Engineer: This helical site on the flagellar protein FliT mixes oily side chains with acids and bases, so a binder has to cover nonpolar surface without leaving buried charges unpaired. Ours is a nanobody, numbered sequentially like the target and not by an antibody scheme.

The target sequence is MNTIHREIQELESSVLEIVDKIDQLQYEELVAFTDKRERLVENIMKFKNVLTQEEKEKLRELGKFDAGILKKMNRLKVEASQWLLKQGTIQEQKSAYNASYTPDSLFFDRKN

The starting nanobody is QGQLVESGGGLVQPGGSLRLSCADAGDIDSGSLMAWYRQAPGKERELVARILSLGSAKYADFVKGRFTISRDNAKSTLYLQMNSLKPEDTAMYYCARYDVDDLDKIYWGQGTRVTVSA

Predicted complex (target, then binder):
């Protein structure tokens, strides 16, 4: 029980730190956040049947930031691609092939 | 036209109290992050406090327990209770709402003036 409470607090702190620093973050820092979020959510979901109503509500509210974080990651990726084009580098066709790639945005939706 | 309208500012003596309100005609529901900022003459705008829809709040260090941020989601209203006011709290106070779907967007109110002087 203390472990789950601490992991939910860690998730909350991590989301808020991302929001506080959003204008200053690099793409790689957002990737690190999504990896951390995945681990925390996975551990929390092992105990989903014993979560209190308050804990469930907090997780749902924190999940509402997922769309904004994903959009920021995509914006940074696009900006990096545009910078490369200005340096005479043609964007790789792999970006178009990855049309189905979103960093598990459906994963966030499935947790709701 | 404005989605955020602040009120409650005014002139107050040191040690006094004010309650600022921010009406949000748009969306203040769950998931929204809202904040109060202030800007003194000649200074940059600075965060005073922020609050999640769940009521979790964080305060700037200079607040030191004197201010309380709160929200009434049913009334779509954000509050800042300011107690033990000091002359250095003199500033324009702005309500802000973050867009949880686009974290680069912050919606600002027009501000309400707070003046703390004898």
């Amino acid at each position: 029980m203390n472990t789950i409470h601490r992991e939910i607090q860690e998730l909350e702190s991590s989301v808020l730190e991302i929001v506080d620093k959003i204008d200053q973050l690099q793409y790689e820092e957002l990737v690190a956040f999504t990896d951390k979020r995945e681990r925390l959510v996975e551990n929390i979901m092992k105990f989903k049947n014993v979560l209190t109503q308050e804990e469930k509500e907090k997780l749902r509210e924190l999940g509402k930031f997922d769309a904004g974080i994903l959009k920021k990651m995509n914006r940074l990726k696009v900006e990096a691609s545009q910078w490369l084009l200005k340096q005479g580098t043609i964007q790789e066709q792999k970006s178009a092939y990855n049309a189905s790639y979103t960093p598990d945005s459906l994963f966030f939706d499935r947790k709701n | 036209q404005g989605q955020l309208v602040e009120s409650g500012g005014g002139l107050v003596q040191p040690g006094g109290s004010l309650r600022l309100s921010c009406a949000d005609a748009g969306d203040i529901d769950s998931g929204s992050l809202m904040a109060w900022y202030r800007q003194a003459p000649g200074k940059e705008r600075e965060l005073v406090a922020r609050i999640l829809s769940l009521g979790s709040a964080k305060y700037a260090d200079f607040v030191k327990g004197r201010f309380t941020i709160s929200r009434d989601n049913a009334k779509s209203t954000l509050y800042l209770q300011m107690n033990s006011l000091k002359p250095e709290d003199t500033a324009m106070y702005y309500c802000a709402r973050y867009d949880v779907d686009d974290l680069d967007k912050i919606y600002w109110g027009q501000g309400t003036r707070v003046t703390v002087s004898a």

Analyst: Every structure, contact and outcome here is a computed prediction, not a measurement.

Engineer: The first round pairs G31L with L52M. In the binder's CDR1 loop, G31 has no stable contact, while L52 in CDR2 rests against target L16 and F65. What happens?

Analyst: The pair ranks worse, so the start remains the running best. The variant cannot be placed reliably on FliT. Losing glycine may restrict the loop, or flexible methionine may fit less snugly, but the effects cannot be separated.

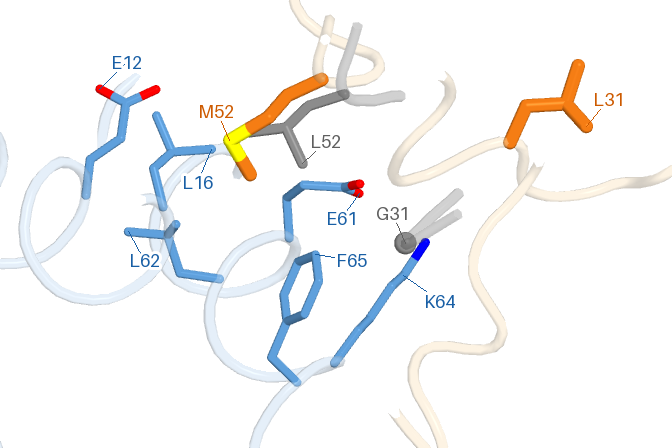
The round with L52M and G31L is shown near target L16 and F65, with the old side chain gray, the new orange and target residues blue. Each close-up shows one of several predicted models, with close polar atoms joined by dashes; the text goes by what most predictions agree on, which may be fewer bonds.

Engineer: What about D101F in CDR3? The aspartate only grazes target A67, G68 and K71.

Analyst: It is predicted to be harmful. No dependable binding arrangement emerges, and such light contacts do not explain the loss.

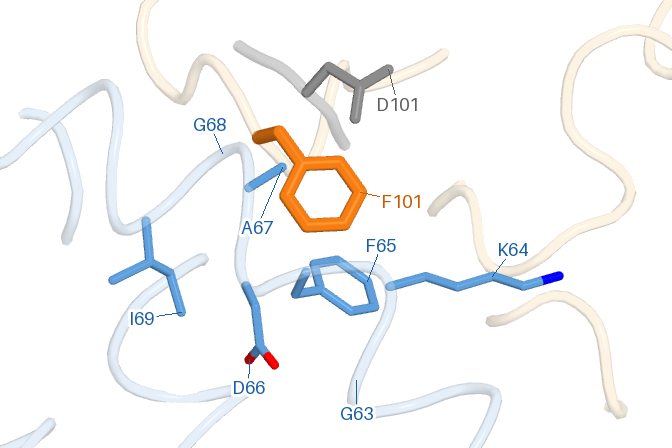
D101F is overlaid on the earlier pose near target A67 and G68.

Engineer: Next are L52F, at the leucine touching target L16 and F65, and D104W. Binder D104 forms salt bridges with target K72 and R75, close to acidic D23.

Analyst: Together they rank far worse, leaving the complex uncertain. Crowding by the rings or lost charge pairing could be responsible.

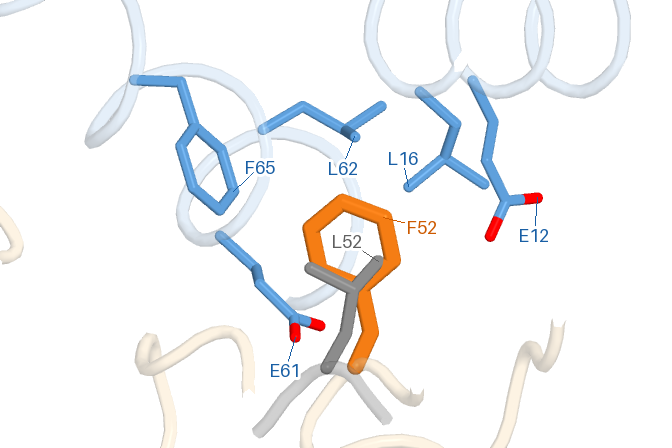
L52F appears beside target L16 and F65.

Engineer: How does S53E fare? This CDR2 serine hydrogen-bonds to target E61.

Analyst: It ranks better and becomes the running best. E53 holds target E61 through a backbone hydrogen bond and adds a salt bridge to target K64. Reaching that lysine probably explains the gain.

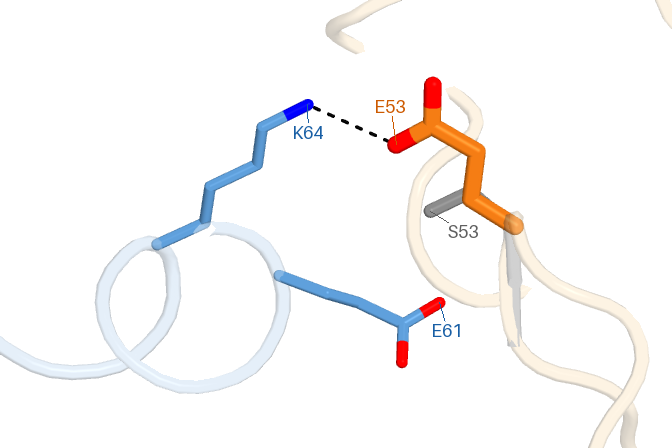
S53E is drawn with target E61 and K64.

Engineer: From there, E53D shortens the acid paired with target K64, and D102R reverses the charge of a CDR3 residue bridging to target K71 and R75.

Analyst: The combination is predicted to be very harmful, with no trustworthy placement. Aspartate may fall short of the lysine, and arginine may be repelled by the basic patch.

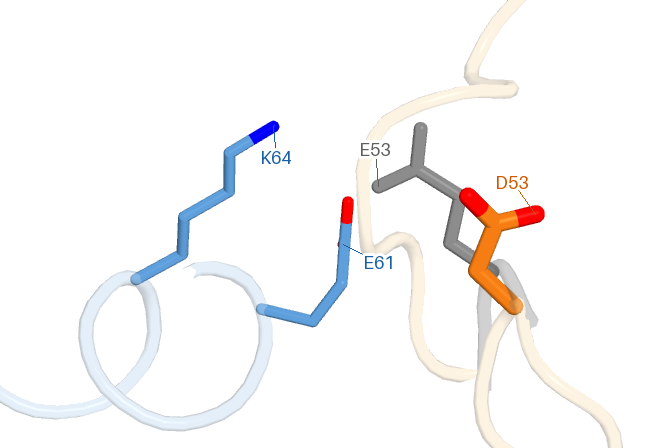
E53D is shown near target E61 and K64.

Engineer: Consider L54W with D102G. Binder L54 lies against target E57 and E61, with a backbone hydrogen bond to the latter, and D102 pairs with target K71 and R75.

Analyst: This ranks far worse, and its contacts are unresolved. Glycine cannot form those salt bridges and tryptophan may be too bulky, so either could contribute.

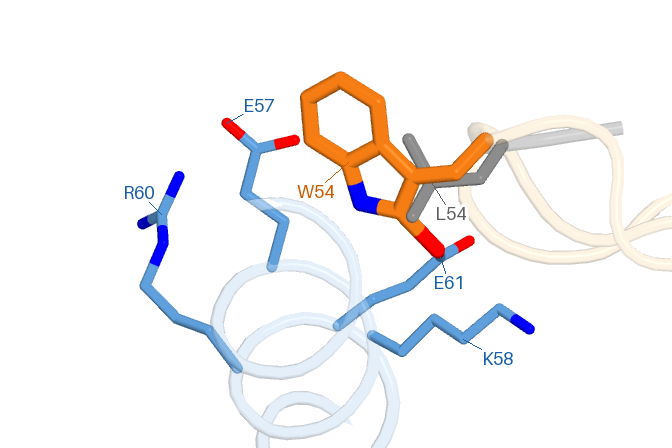
L54W appears among target E57, K58 and E61.

Engineer: And L54S alone, at that same leucine beside target E57 and E61?

Analyst: It is predicted to be harmless, ranking about level, and the running best keeps leucine. Serine retains the backbone bond and hydrogen-bonds to target K58 and E61, plausibly making up for lost packing.

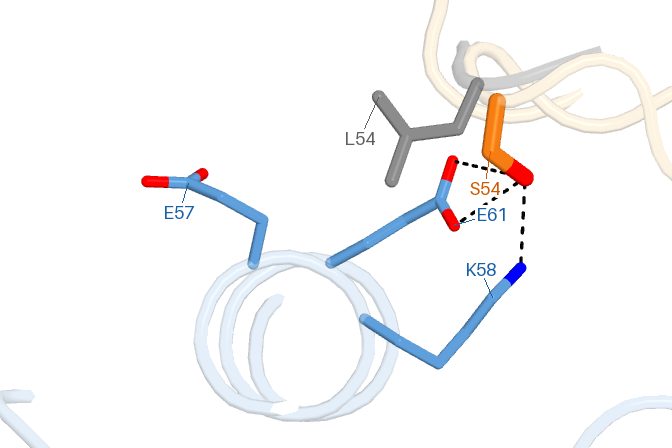
L54S is drawn with target E57, K58 and E61.

Engineer: Now E53Y replaces the partner of target K64, while L103N changes a CDR3 leucine nestled against target I22, G68 and I69.

Analyst: The design ranks far worse and finds no convincing fit. Tyrosine gives up a charge pair, and asparagine brings an amide to a nonpolar surface. Both may be costly.

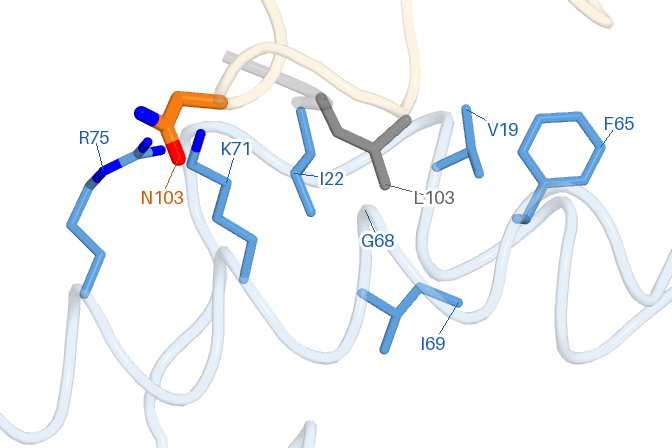
L103N is overlaid on the earlier pose near target I22, G68 and I69.

Engineer: What does D102W do by itself? The aspartate leans on target K71 and pairs with both K71 and R75.

Analyst: It is predicted to be very harmful. Tryptophan lies against both residues, but the salt bridges vanish. Binder R50 also loses packing with target L16, as does binder D104 with target K72. Covering this patch apparently cannot replace matching its charge.

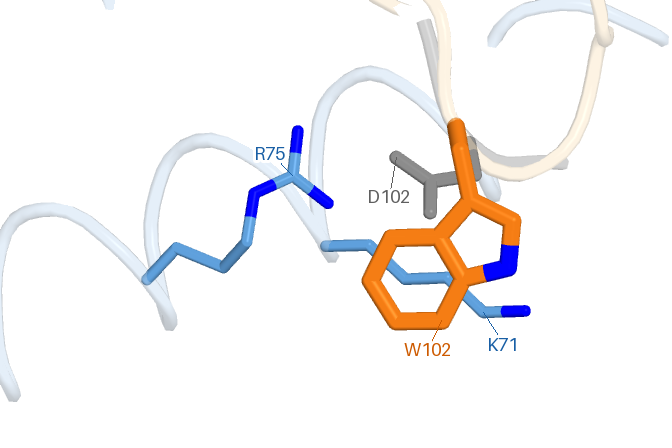
D102W is shown beside target K71 and R75.

Engineer: Take E53L with L103P, changing the acid at target K64 and the leucine on target I22, G68 and I69.

Analyst: That round ranks far worse, without a reliable complex. Leucine cannot pair with lysine, and proline may distort CDR3, though neither effect is isolated.

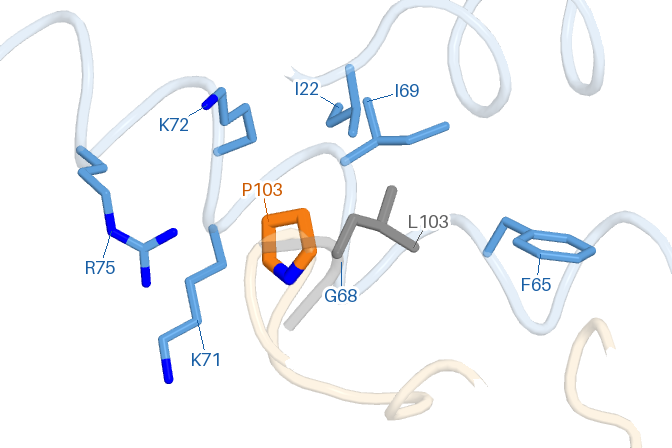
L103P is overlaid on the earlier pose near target I22, G68 and I69.

Engineer: What of L33M and D104Y? In CDR1, L33 touches target F65, while D104 pairs with target K72 and R75.

Analyst: They are predicted to be strongly harmful, and the binder's position is unclear. Removing the acid is a plausible cause, but methionine could also disturb the packing.

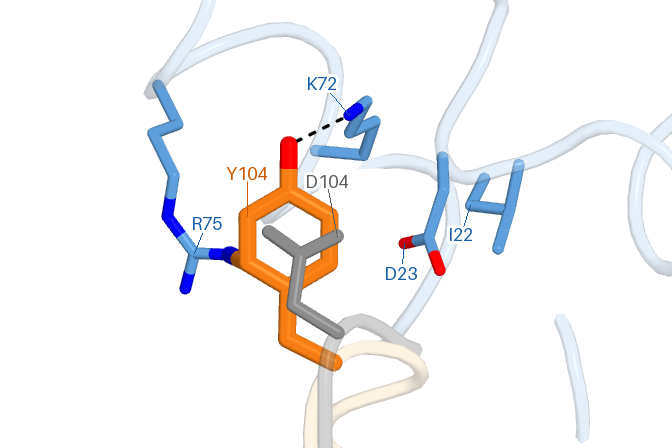
D104Y appears with target I22, D23, K72 and R75.

Engineer: Then come L54T, at the leucine against target E57 and E61, and D104E, lengthening the acid at target K72 and R75.

Analyst: The pair ranks better, and both join E53 in the running best. T54 keeps the backbone bond and meets target K58 and E61 through packing and hydrogen bonds. E104 preserves the salt bridges and reaches target I22, although it sits near the like charge of D23. Binder L103 also gains contact with target F65. The fit may be closer, but this round alone credits neither substitution.

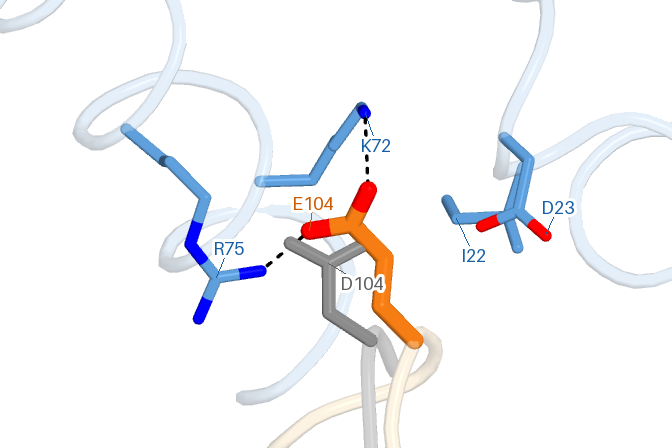
D104E is drawn with target I22, D23, K72 and R75.

Engineer: How about I28S with V100L? I28 in CDR1 has no lasting contact. V100 in CDR3 touches target K64 and F65 and bonds backbone to backbone with G68.

Analyst: They are predicted to be helpful, and both carry forward. S28 stays off the target, L100 keeps valine's partners, and binder L103 loses its contact with target F65. Leucine might fill the space better, but the contacts do not explain the gain.

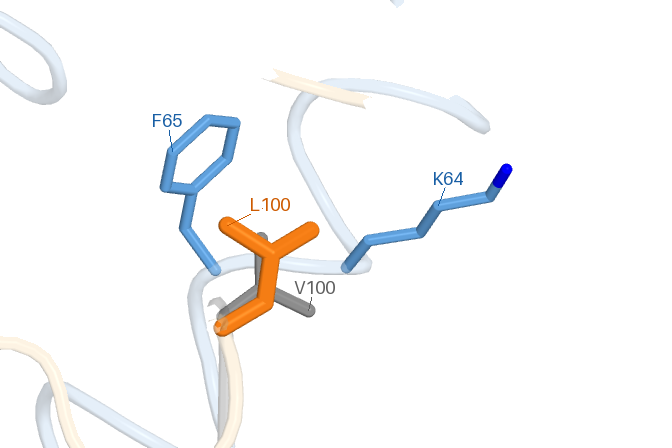
V100L is shown against target K64 and F65.

Engineer: Next, E53L comes with L103G. E53 bridges to target K64 while near acidic E61, and L103 now covers target V19, I22, G68 and I69.

Analyst: This ranks far worse, with no settled interface. Lost charge pairing, lost packing or a looser loop could each matter.

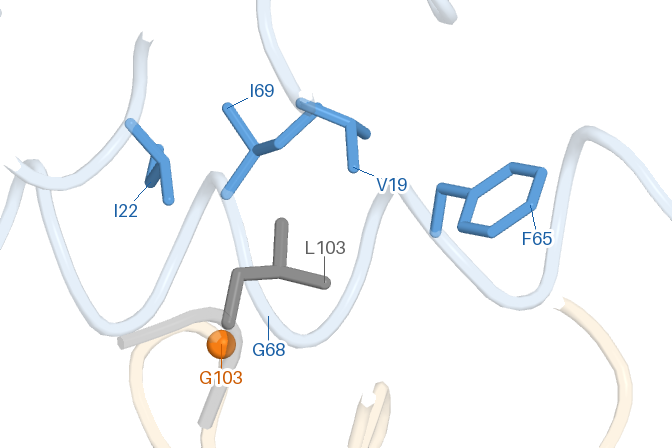
L103G appears near target V19, I22, G68 and I69.

Engineer: And L103E alone, at the leucine covering that same patch?

Analyst: It is predicted to be very harmful, and no credible pose results. Here position 103 is isolated. A carboxylate probably pays too much to shed its water against nonpolar surface.

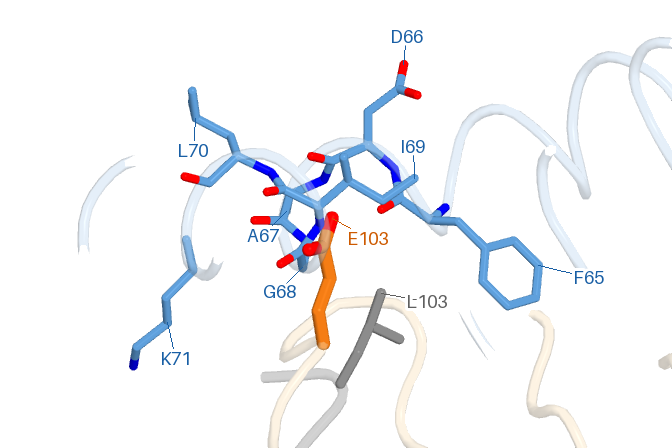
L103E is overlaid on the earlier pose near target F65, G68 and I69.

Engineer: T54S removes a methyl group from the threonine that packs and hydrogen-bonds with target K58 and E61. Does that matter?

Analyst: It ranks about the same, so threonine stays. Serine keeps the hydrogen bonds without the packing, suggesting the methyl adds little. Since serine also matches leucine here, D104E is the likelier source of the gain it shares with L54T.

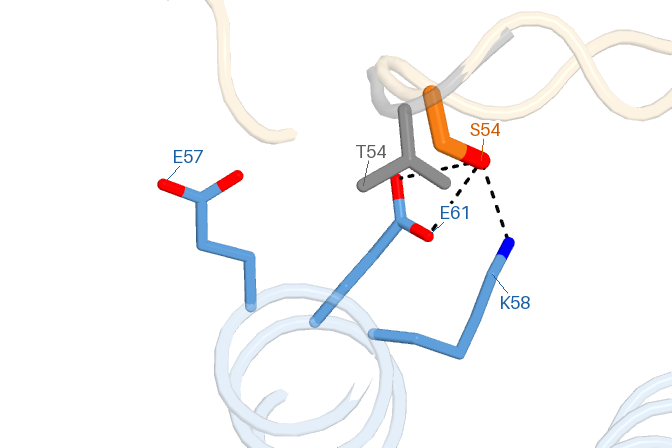
T54S is drawn with target E57, K58 and E61.

Engineer: Which design is best overall?

Analyst: The one carrying I28S, S53E, L54T, V100L and D104E. It ranks far better than the start, and its interface is predicted with moderate confidence.

Its sequence is QGQLVESGGGLVQPGGSLRLSCADAGDSDSGSLMAWYRQAPGKERELVARILETGSAKYADFVKGRFTISRDNAKSTLYLQMNSLKPEDTAMYYCARYDLDDLEKIYWGQGTRVTVSA

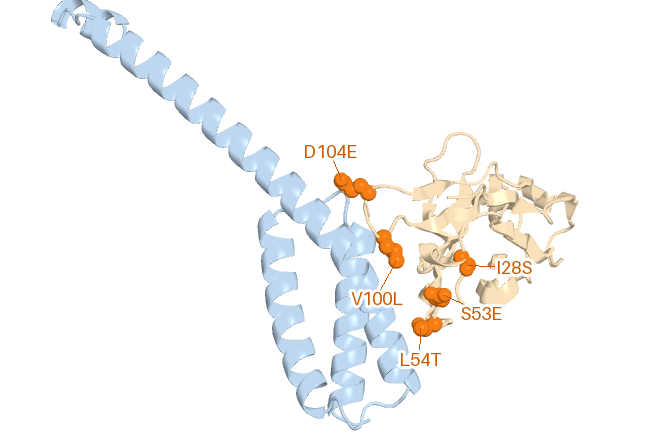
The whole final complex shows FliT in pale blue and the binder in pale orange, with side chains that differ from the start as orange spheres.

Engineer: So what does this target want from a binder?

Analyst: The predictions favor a nonpolar center bordered by matched charges. Binder L33, L52 and L100 gather around target F65, binder Y98 meets target V19, and binder L103 covers target V19, I22, G68 and I69.

Around them, the predictions favor acids facing the target's bases: glutamate at 53 for K64, aspartate at 102 for K71 and R75, and probably glutamate at 104 for K72 and R75. Binder R50 and K58 pair with target D20, though no round tests them. Position 54 is tolerant, accepting leucine, serine or threonine.

The clearest things to avoid are an acid at 103, tryptophan in place of the acid at 102, and phenylalanine at 101. Designs that replace L52 or put an aromatic ring at 104 also rank worse, but that evidence comes only from paired substitutions.